# Interface edits in a minibinder against a Dyadobacter DUF4160 protein

The target is a DUF4160 domain-containing protein from Dyadobacter.

Target sequence: MPKILEYFGIVFYFYSNDHLPIHVHVSYNEFETVFEIFFEEGKLKEVRLRDVPGIEALPAVQFKEARKVIEAYAEVIVNRWTDFFVLKKKVSIIKITKRL

Starting binder sequence: SAKFAGMSIEELEAEMERRIKALYLKQRSIIGKVPLLAKMYELFMKAKAGEAEGSEIDEVEAEIEPDEFAGSLLQLVAIIRTMRAANRARRAQ

Here is the predicted structure of the unmutated complex.
Amino acid sequence: MPKILEYFGIVFYFYSNDHLPIHVHVSYNEFETVFEIFFEEGKLKEVRLRDVPGIEALPAVQFKEARKVIEAYAEVIVNRWTDFFVLKKKVSIIKITKRL
Amino acid sequence: SAKFAGMSIEELEAEMERRIKALYLKQRSIIGKVPLLAKMYELFMKAKAGEAEGSEIDEVEAEIEPDEFAGSLLQLVAIIRTMRAANRARRAQ
């Protein structure tokens, strides 16, 4: 399950699920939330949240920061999801060192 | 299609990948085509390996419905046929 983004201790990764909608797991310490990304006509249209059973959701601060990252990197996330699940390519982590 | 005929094997692969990525940026409207796209990419990789039959390509083409995606999907079929032809021509030399 490749890590794809890191932002000040918040880690974004793909899990083993290749079903649409495109989704990314976001973790901070022991907390985790799944973000479902709805893209249309090359643009981000909607982001939905899903809990991970048995794991507490991201705290409010990390949730807001994670949402900023997903909105800024939505096209990158979709392209990397396609690379990994559809095109069967390895993907590397992008470390975001500048505050958004 | 003649527009792919001048491309190298590497260029055909890049073009196939570029077009698949562009389709996945349409997400909600492409969701019903995902199984067919997966078949097309597998068949493309078979064609690149010299293992694709023309009849397999015909079968995949026949699955294309006459909707707003038909043109884009037919372009992927054209790339698969071009890859197969390029592979056959290379081995014949």
């Amino acid at each position: 399950m490749p890590k794809i983004l890191e932002y000040f201790g918040i880690v974004f990764y793909f899990y083993s699920n290749d079903h649409l909608p495109i989704h990314v797991h976001v973790s901070y310490n022991e907390f985790e939330t799944v973000f479902e990304i709805f893209f249309e006509e090359g643009k981000l249209k909607e982001v939905r949240l899903r809990d991970v059973p048995g794991i507490e959701a991201l705290p409010a601060v990390q949730f807001k920061e994670a949402r900023k990252v997903i909105e800024a990197y939505a096209e990158v996330i979709v392209n990397r999801w396609t690379d990994f699940f559809v095109l069967k390519k390895k993907v590397s982590i992008i470390k975001i060192t500048k505050r958004l | 299609s003649a527009k792919f005929a001048g491309m190298s094997i590497e260029e055909l692969e890049a073009e196939m990948e570029r077009r698949i990525k562009a389709l996945y940026l349409k997400q909600r409207s492409i969701i019903g085509k995902v199984p067919l796209l997966a078949k097309m990419y597998e068949l493309f990789m078979k064609a690149k390996a010299g293992e694709a039959e023309g009849s397999e390509i015909d079968e995949v083409e026949a699955e294309i419905e006459p909707d707003e995606f038909a043109g884009s999907l037919l372009q992927l079929v054209a790339i698969i046929r071009t890859m197969r032809a390029a592979n056959r021509a290379r081995r014949a030399q």

Nothing has been assayed, and all structures and effects on binding are computed predictions.

(1) For the binder carrying E17I, predicted association is disfavored relative to the starting design. E17, in the binder's first helix, lies against target L87 and forms a salt bridge with target K89. Isoleucine cannot pair with that charge, which may be why the variant has no reliable bound structure.

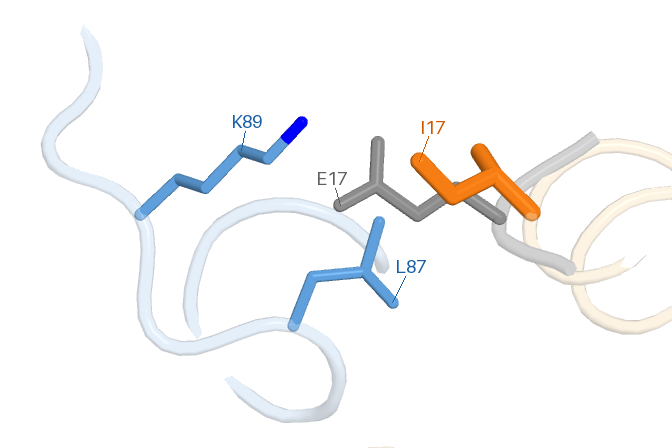
E17I beside target L87 and K89, with the old side chain gray, the new one orange and target residues blue. Here and below, any dashes link polar atoms that lie close in one sampled model; the description keeps to bonds found in a majority of the models.

(2) Introducing E17G/I20E/L25F lowers predicted affinity. The edits remove the bridge to target K89, put a charge where binder I20 met target L87, and enlarge the side chain facing target F39 and V78. The complex is poorly defined, and no single edit can be blamed.

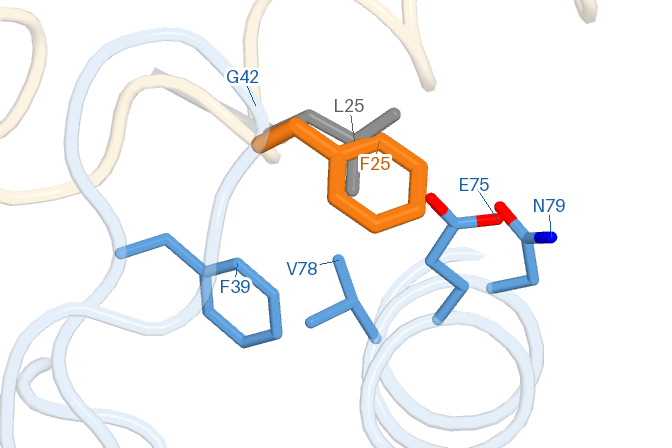
L25F with target F39, E75 and V78.

(3) Introduced into the binder, E17M gives a reduced computed affinity. Its placement is again uncertain. Methionine could in principle cover target L87, so the loss suggests that the charge opposite target K89 is what matters.

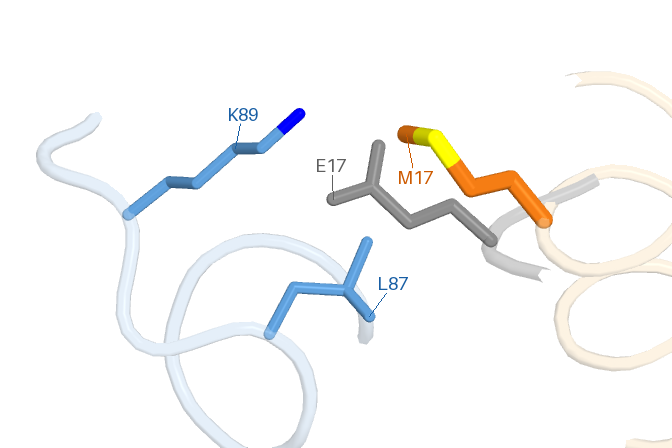
E17M with target L87 and K89.

(4) In terms of modelled binding, K21Q is a step backward. Binder K21, a helical turn beyond E17, rests on target T82 and L87 and pairs with target D83. Glutamine is polar but neutral, so a lost salt bridge is the likely cause, although its own contacts are unresolved.

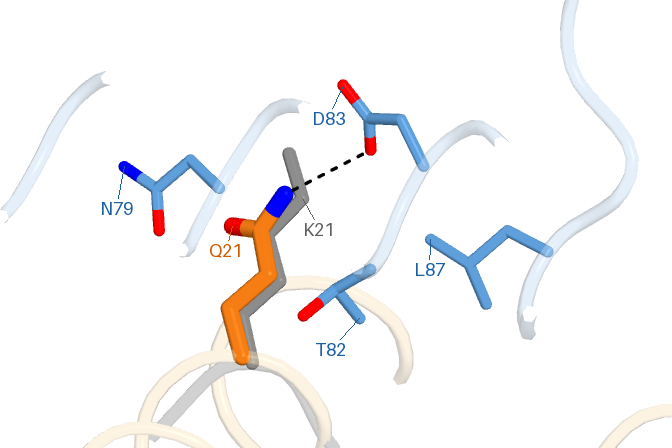
K21Q with target T82, D83 and L87.

(5) The K26N/Q27V/Y41W variant is expected to keep roughly the starting affinity, and is not carried forward. Binder N26 and W41 gain hydrogen bonds to the target backbone at E41 and V86, respectively. In the binder's loop, V27 touches target L20 but gives up glutamine's bonds to the backbone of target I22 and I37. Gains and losses may cancel.

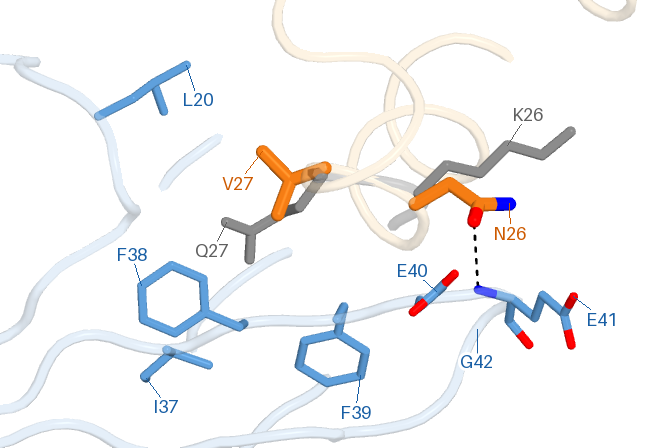
K26N/Q27V with target L20, I37, F39 and E41.

(6) It would seem that K21R/Q27D/Y41E leaves predicted affinity lower. No dependable complex emerges. Arginine preserves the positive charge, but the new acids replace residues lying on nonpolar target I22, F39 and L87, a plausible mismatch.

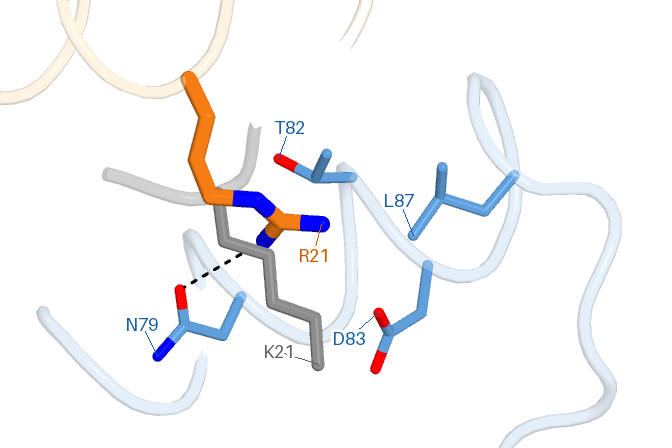
K21R with target T82, D83 and L87.

(7) With V34L, modelled association is disfavored relative to the start. V34, in the binder's second helix, touches target L20. The larger leucine may crowd this spot, but the structure is too uncertain to confirm it.

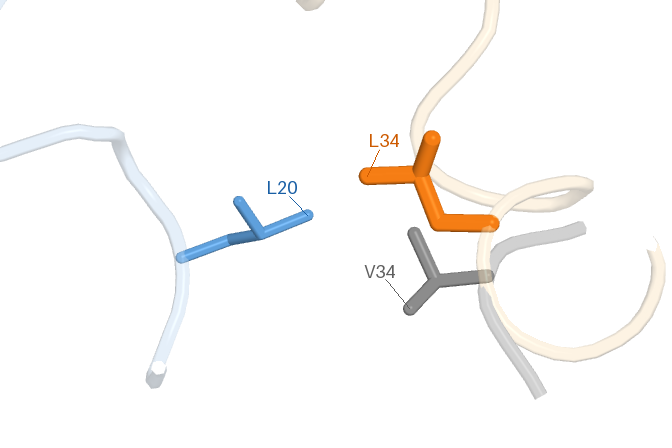
V34L with target L20.

(8) Introducing K26N alone raises predicted affinity, giving the best design so far. At the end of the binder's first helix, lysine only grazes target F39, E40 and E41, whereas asparagine hydrogen-bonds to the E41 backbone. Binder L25 also gains a backbone bond to target E41, and binder S29 bonds to target E40, suggesting that the whole segment settles against the target.

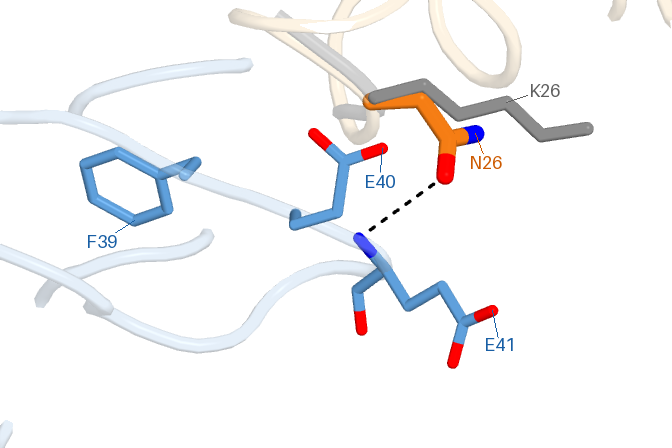
K26N with target F39, E40 and E41.

(9) Added to this design, L25V compromises computed affinity. Leucine reaches E75 and V78 on the target helix, while the shorter valine meets only target G42. Backbone bonds from binder Q27, R28 and S29 to target F39 and E40 also disappear, so leucine may help position its neighbors in this setting.

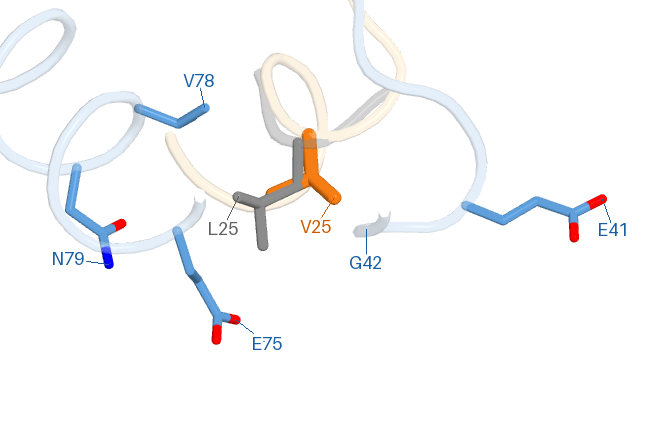
L25V with target G42, E75 and V78.

(10) For predicted binding, V34A is neither a clear gain nor a loss, and valine stays. Both side chains merely brush target L20, so trimming this one appears to cost little.

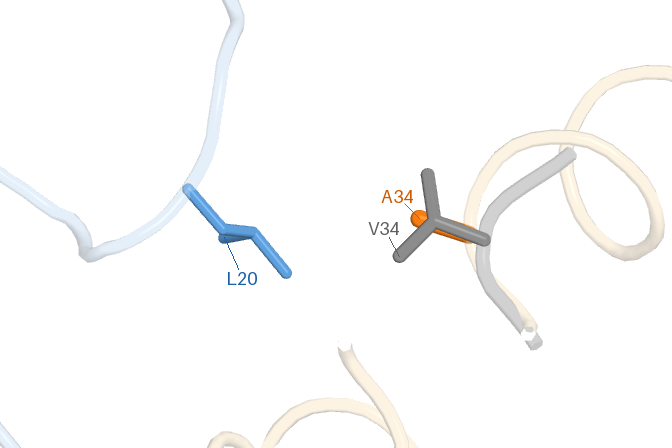
V34A with target L20.

(11) The N26G variant is predicted to suffer a large loss of affinity. Glycine removes the side chain that bonds to the backbone of target E41, and its flexibility may also fray the end of the binder helix. No well-defined bound arrangement remains.

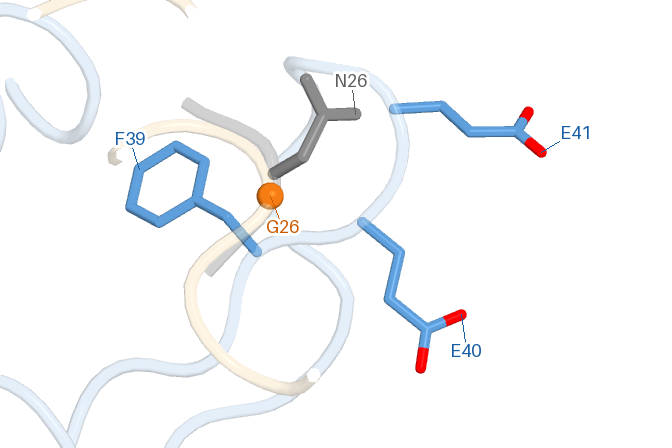
N26G with target F39, E40 and E41.

(12) E17Y appears to leave modelled affinity far lower. The binder cannot be placed with confidence. Like isoleucine and methionine, tyrosine offers nonpolar surface without a negative charge, strengthening the inference that the pairing with target K89 is important.

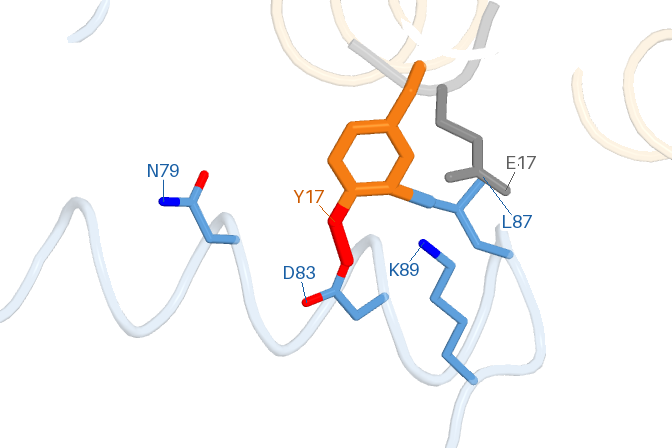
E17Y with target D83, L87 and K89.

(13) For the binder carrying L25V/R28M/Y41F, predicted association is about on par with the best design so far, which is retained. Binder V25 loses the packing against target E75 and V78, while binder F41 still meets target L87. Binder M28 stays on target F38, shedding both a salt bridge to target E46 and a like charge near target R48. Since L25V alone is harmful, the other edits seem to compensate, perhaps by relieving that repulsion.

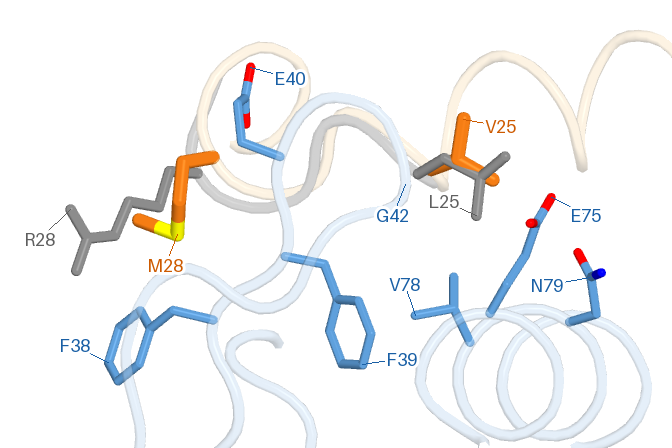
L25V/R28M with target F38, E40, E75 and V78.

(14) Introducing L25Y/Q27W/Y41F sharply lowers computed affinity. Binder Q27 had fitted against target L20, I22 and F39 and bonded to the F39 backbone. Large rings here and at binder position 25 may obstruct that close approach, but the edits are not separated and the bound geometry is unreliable.

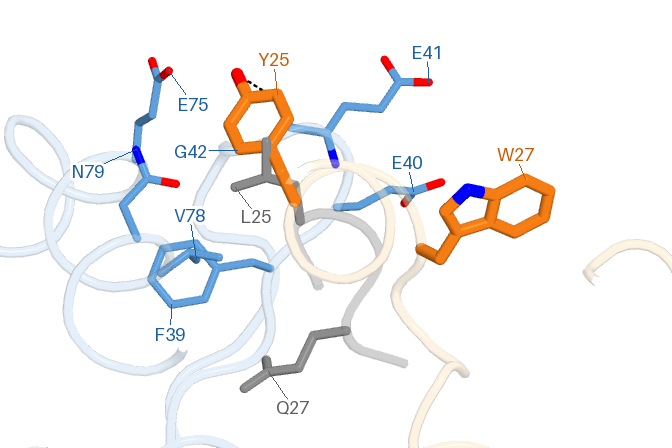
L25Y/Q27W with target F39, E41 and V78.

(15) Introduced into the binder, L25K gives an improved predicted affinity and is carried forward with K26N. Lysine keeps leucine's backbone bonds to target E41 and G42, and its hydrocarbon stem lies along target F39, E75 and V78. It adds a salt bridge to target E75 and a hydrogen bond to target N79. A long chain with a charged tip seems to suit this nonpolar patch with its polar rim.

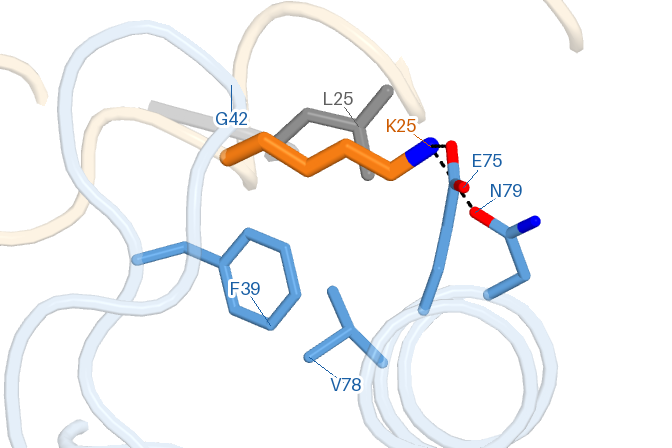
L25K with target F39, E75, V78 and N79.

(16) In terms of expected binding, S29P is a step back from the best design so far. Serine, early in the binder's second helix, hydrogen-bonds to target E40. Proline has neither a hydroxyl nor a backbone NH and makes no lasting contact. The backbones of binder Q27 and R28 also release target E40, and a new salt bridge from R28 to that residue apparently fails to compensate.

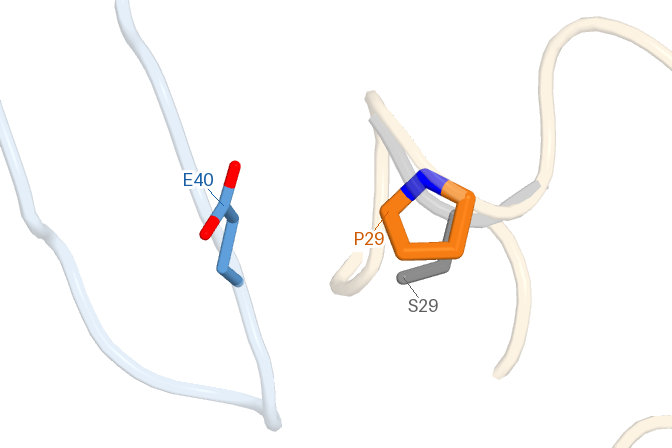
S29P with target E40.

(17) The Y24I/N26K/Q27N variant is predicted to gain greatly in affinity and becomes the best design so far. Binder Y24 had lain against target L20, W81, T82 and V86, whereas I24 and N27 only skim the target. The restored binder K26 bonds backbone to backbone with target E41. Elsewhere, binder I31 and V34 now reach target W81, and binder R28 pairs with target E40. The sparser contacts at the edited sites do not explain the gain. Smaller side chains may let the second helix seat better, but no edit can be credited alone.

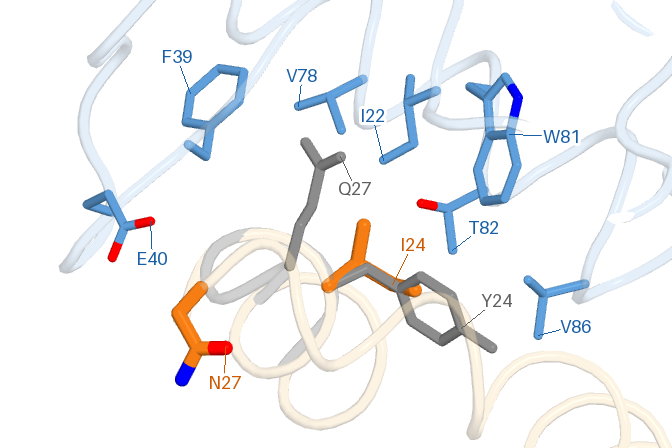
Y24I/Q27N with target I22, F39, W81 and V86.

(18) It would seem that K25Y leaves computed affinity much lower. Tyrosine still covers target F39 and V78, but loses the salt bridge to target E75 and the hydrogen bond to target N79. Binder I31 also shifts from target W81 toward L20 and I22, suggesting that the disturbance spreads to the second helix.

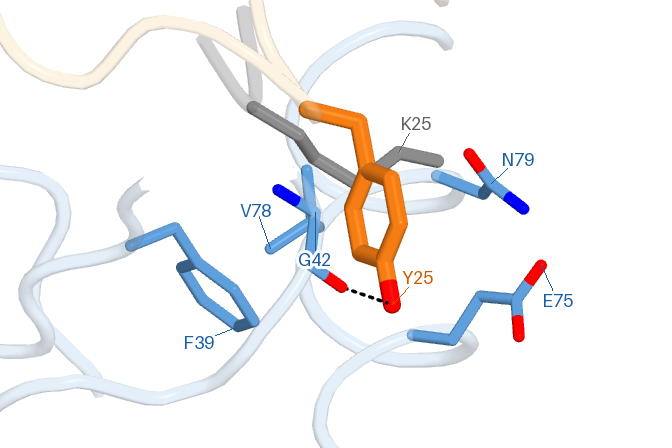
K25Y with target F39, E75, V78 and N79.

(19) With K25I, predicted association is strongly disfavored relative to the best design so far. Isoleucine keeps the packing against target F39 and V78 and the backbone bond to target G42, yet lysine's polar side-chain contacts vanish and binder I31 again leaves target W81. Nonpolar contact alone appears unable to replace lysine.

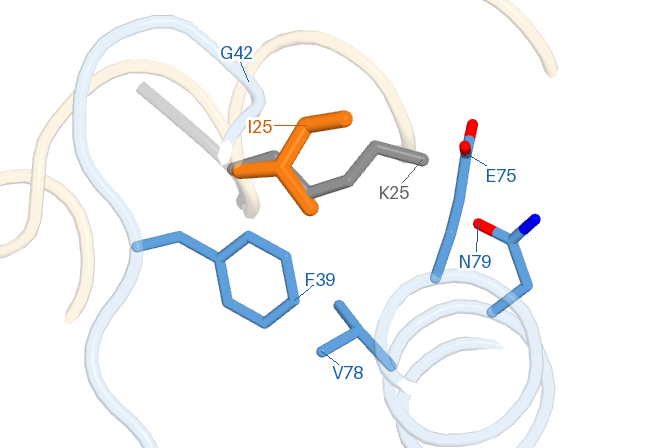
K25I with target F39, G42, E75 and V78.

The best design overall is variant 17, which is predicted to bind far better than the start and has a confidently modelled interface. Because position 26 returns to lysine, its net edits are Y24I/L25K/Q27N.

Final binder sequence: SAKFAGMSIEELEAEMERRIKALIKKNRSIIGKVPLLAKMYELFMKAKAGEAEGSEIDEVEAEIEPDEFAGSLLQLVAIIRTMRAANRARRAQ

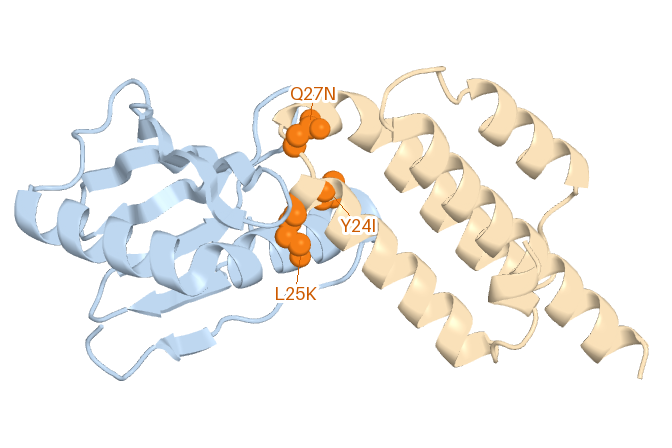
The final complex, with the target pale blue, the binder pale orange and side chains that differ from the start as orange spheres.

Against this target, the predictions favor a first helix with complementary charges: binder E17 opposite target K89, K21 opposite target D83, and K25 reaching across target F39 and V78 to E75 and N79. Nonpolar contacts accompany them, with binder I20 and Y41 on target L87, A38 on target V86, and I31 and V34 on target W81.

Around the turn between the binder's helices, they favor backbone bonds from positions 25 and 26 to target E41 and G42, and the smaller I24 and N27 in combination with K26. Asparagine is preferred at 26 when Y24 and Q27 are present. Binder R28 lies on target F38 and pairs with target E40 and E46, although methionine is tolerated there in one combination. The predictions disfavor neutral replacements at binder positions 17 and 21, aromatic or beta-branched residues in place of K25, glycine at 26, proline at 29 and, at least in the starting design, leucine at 34.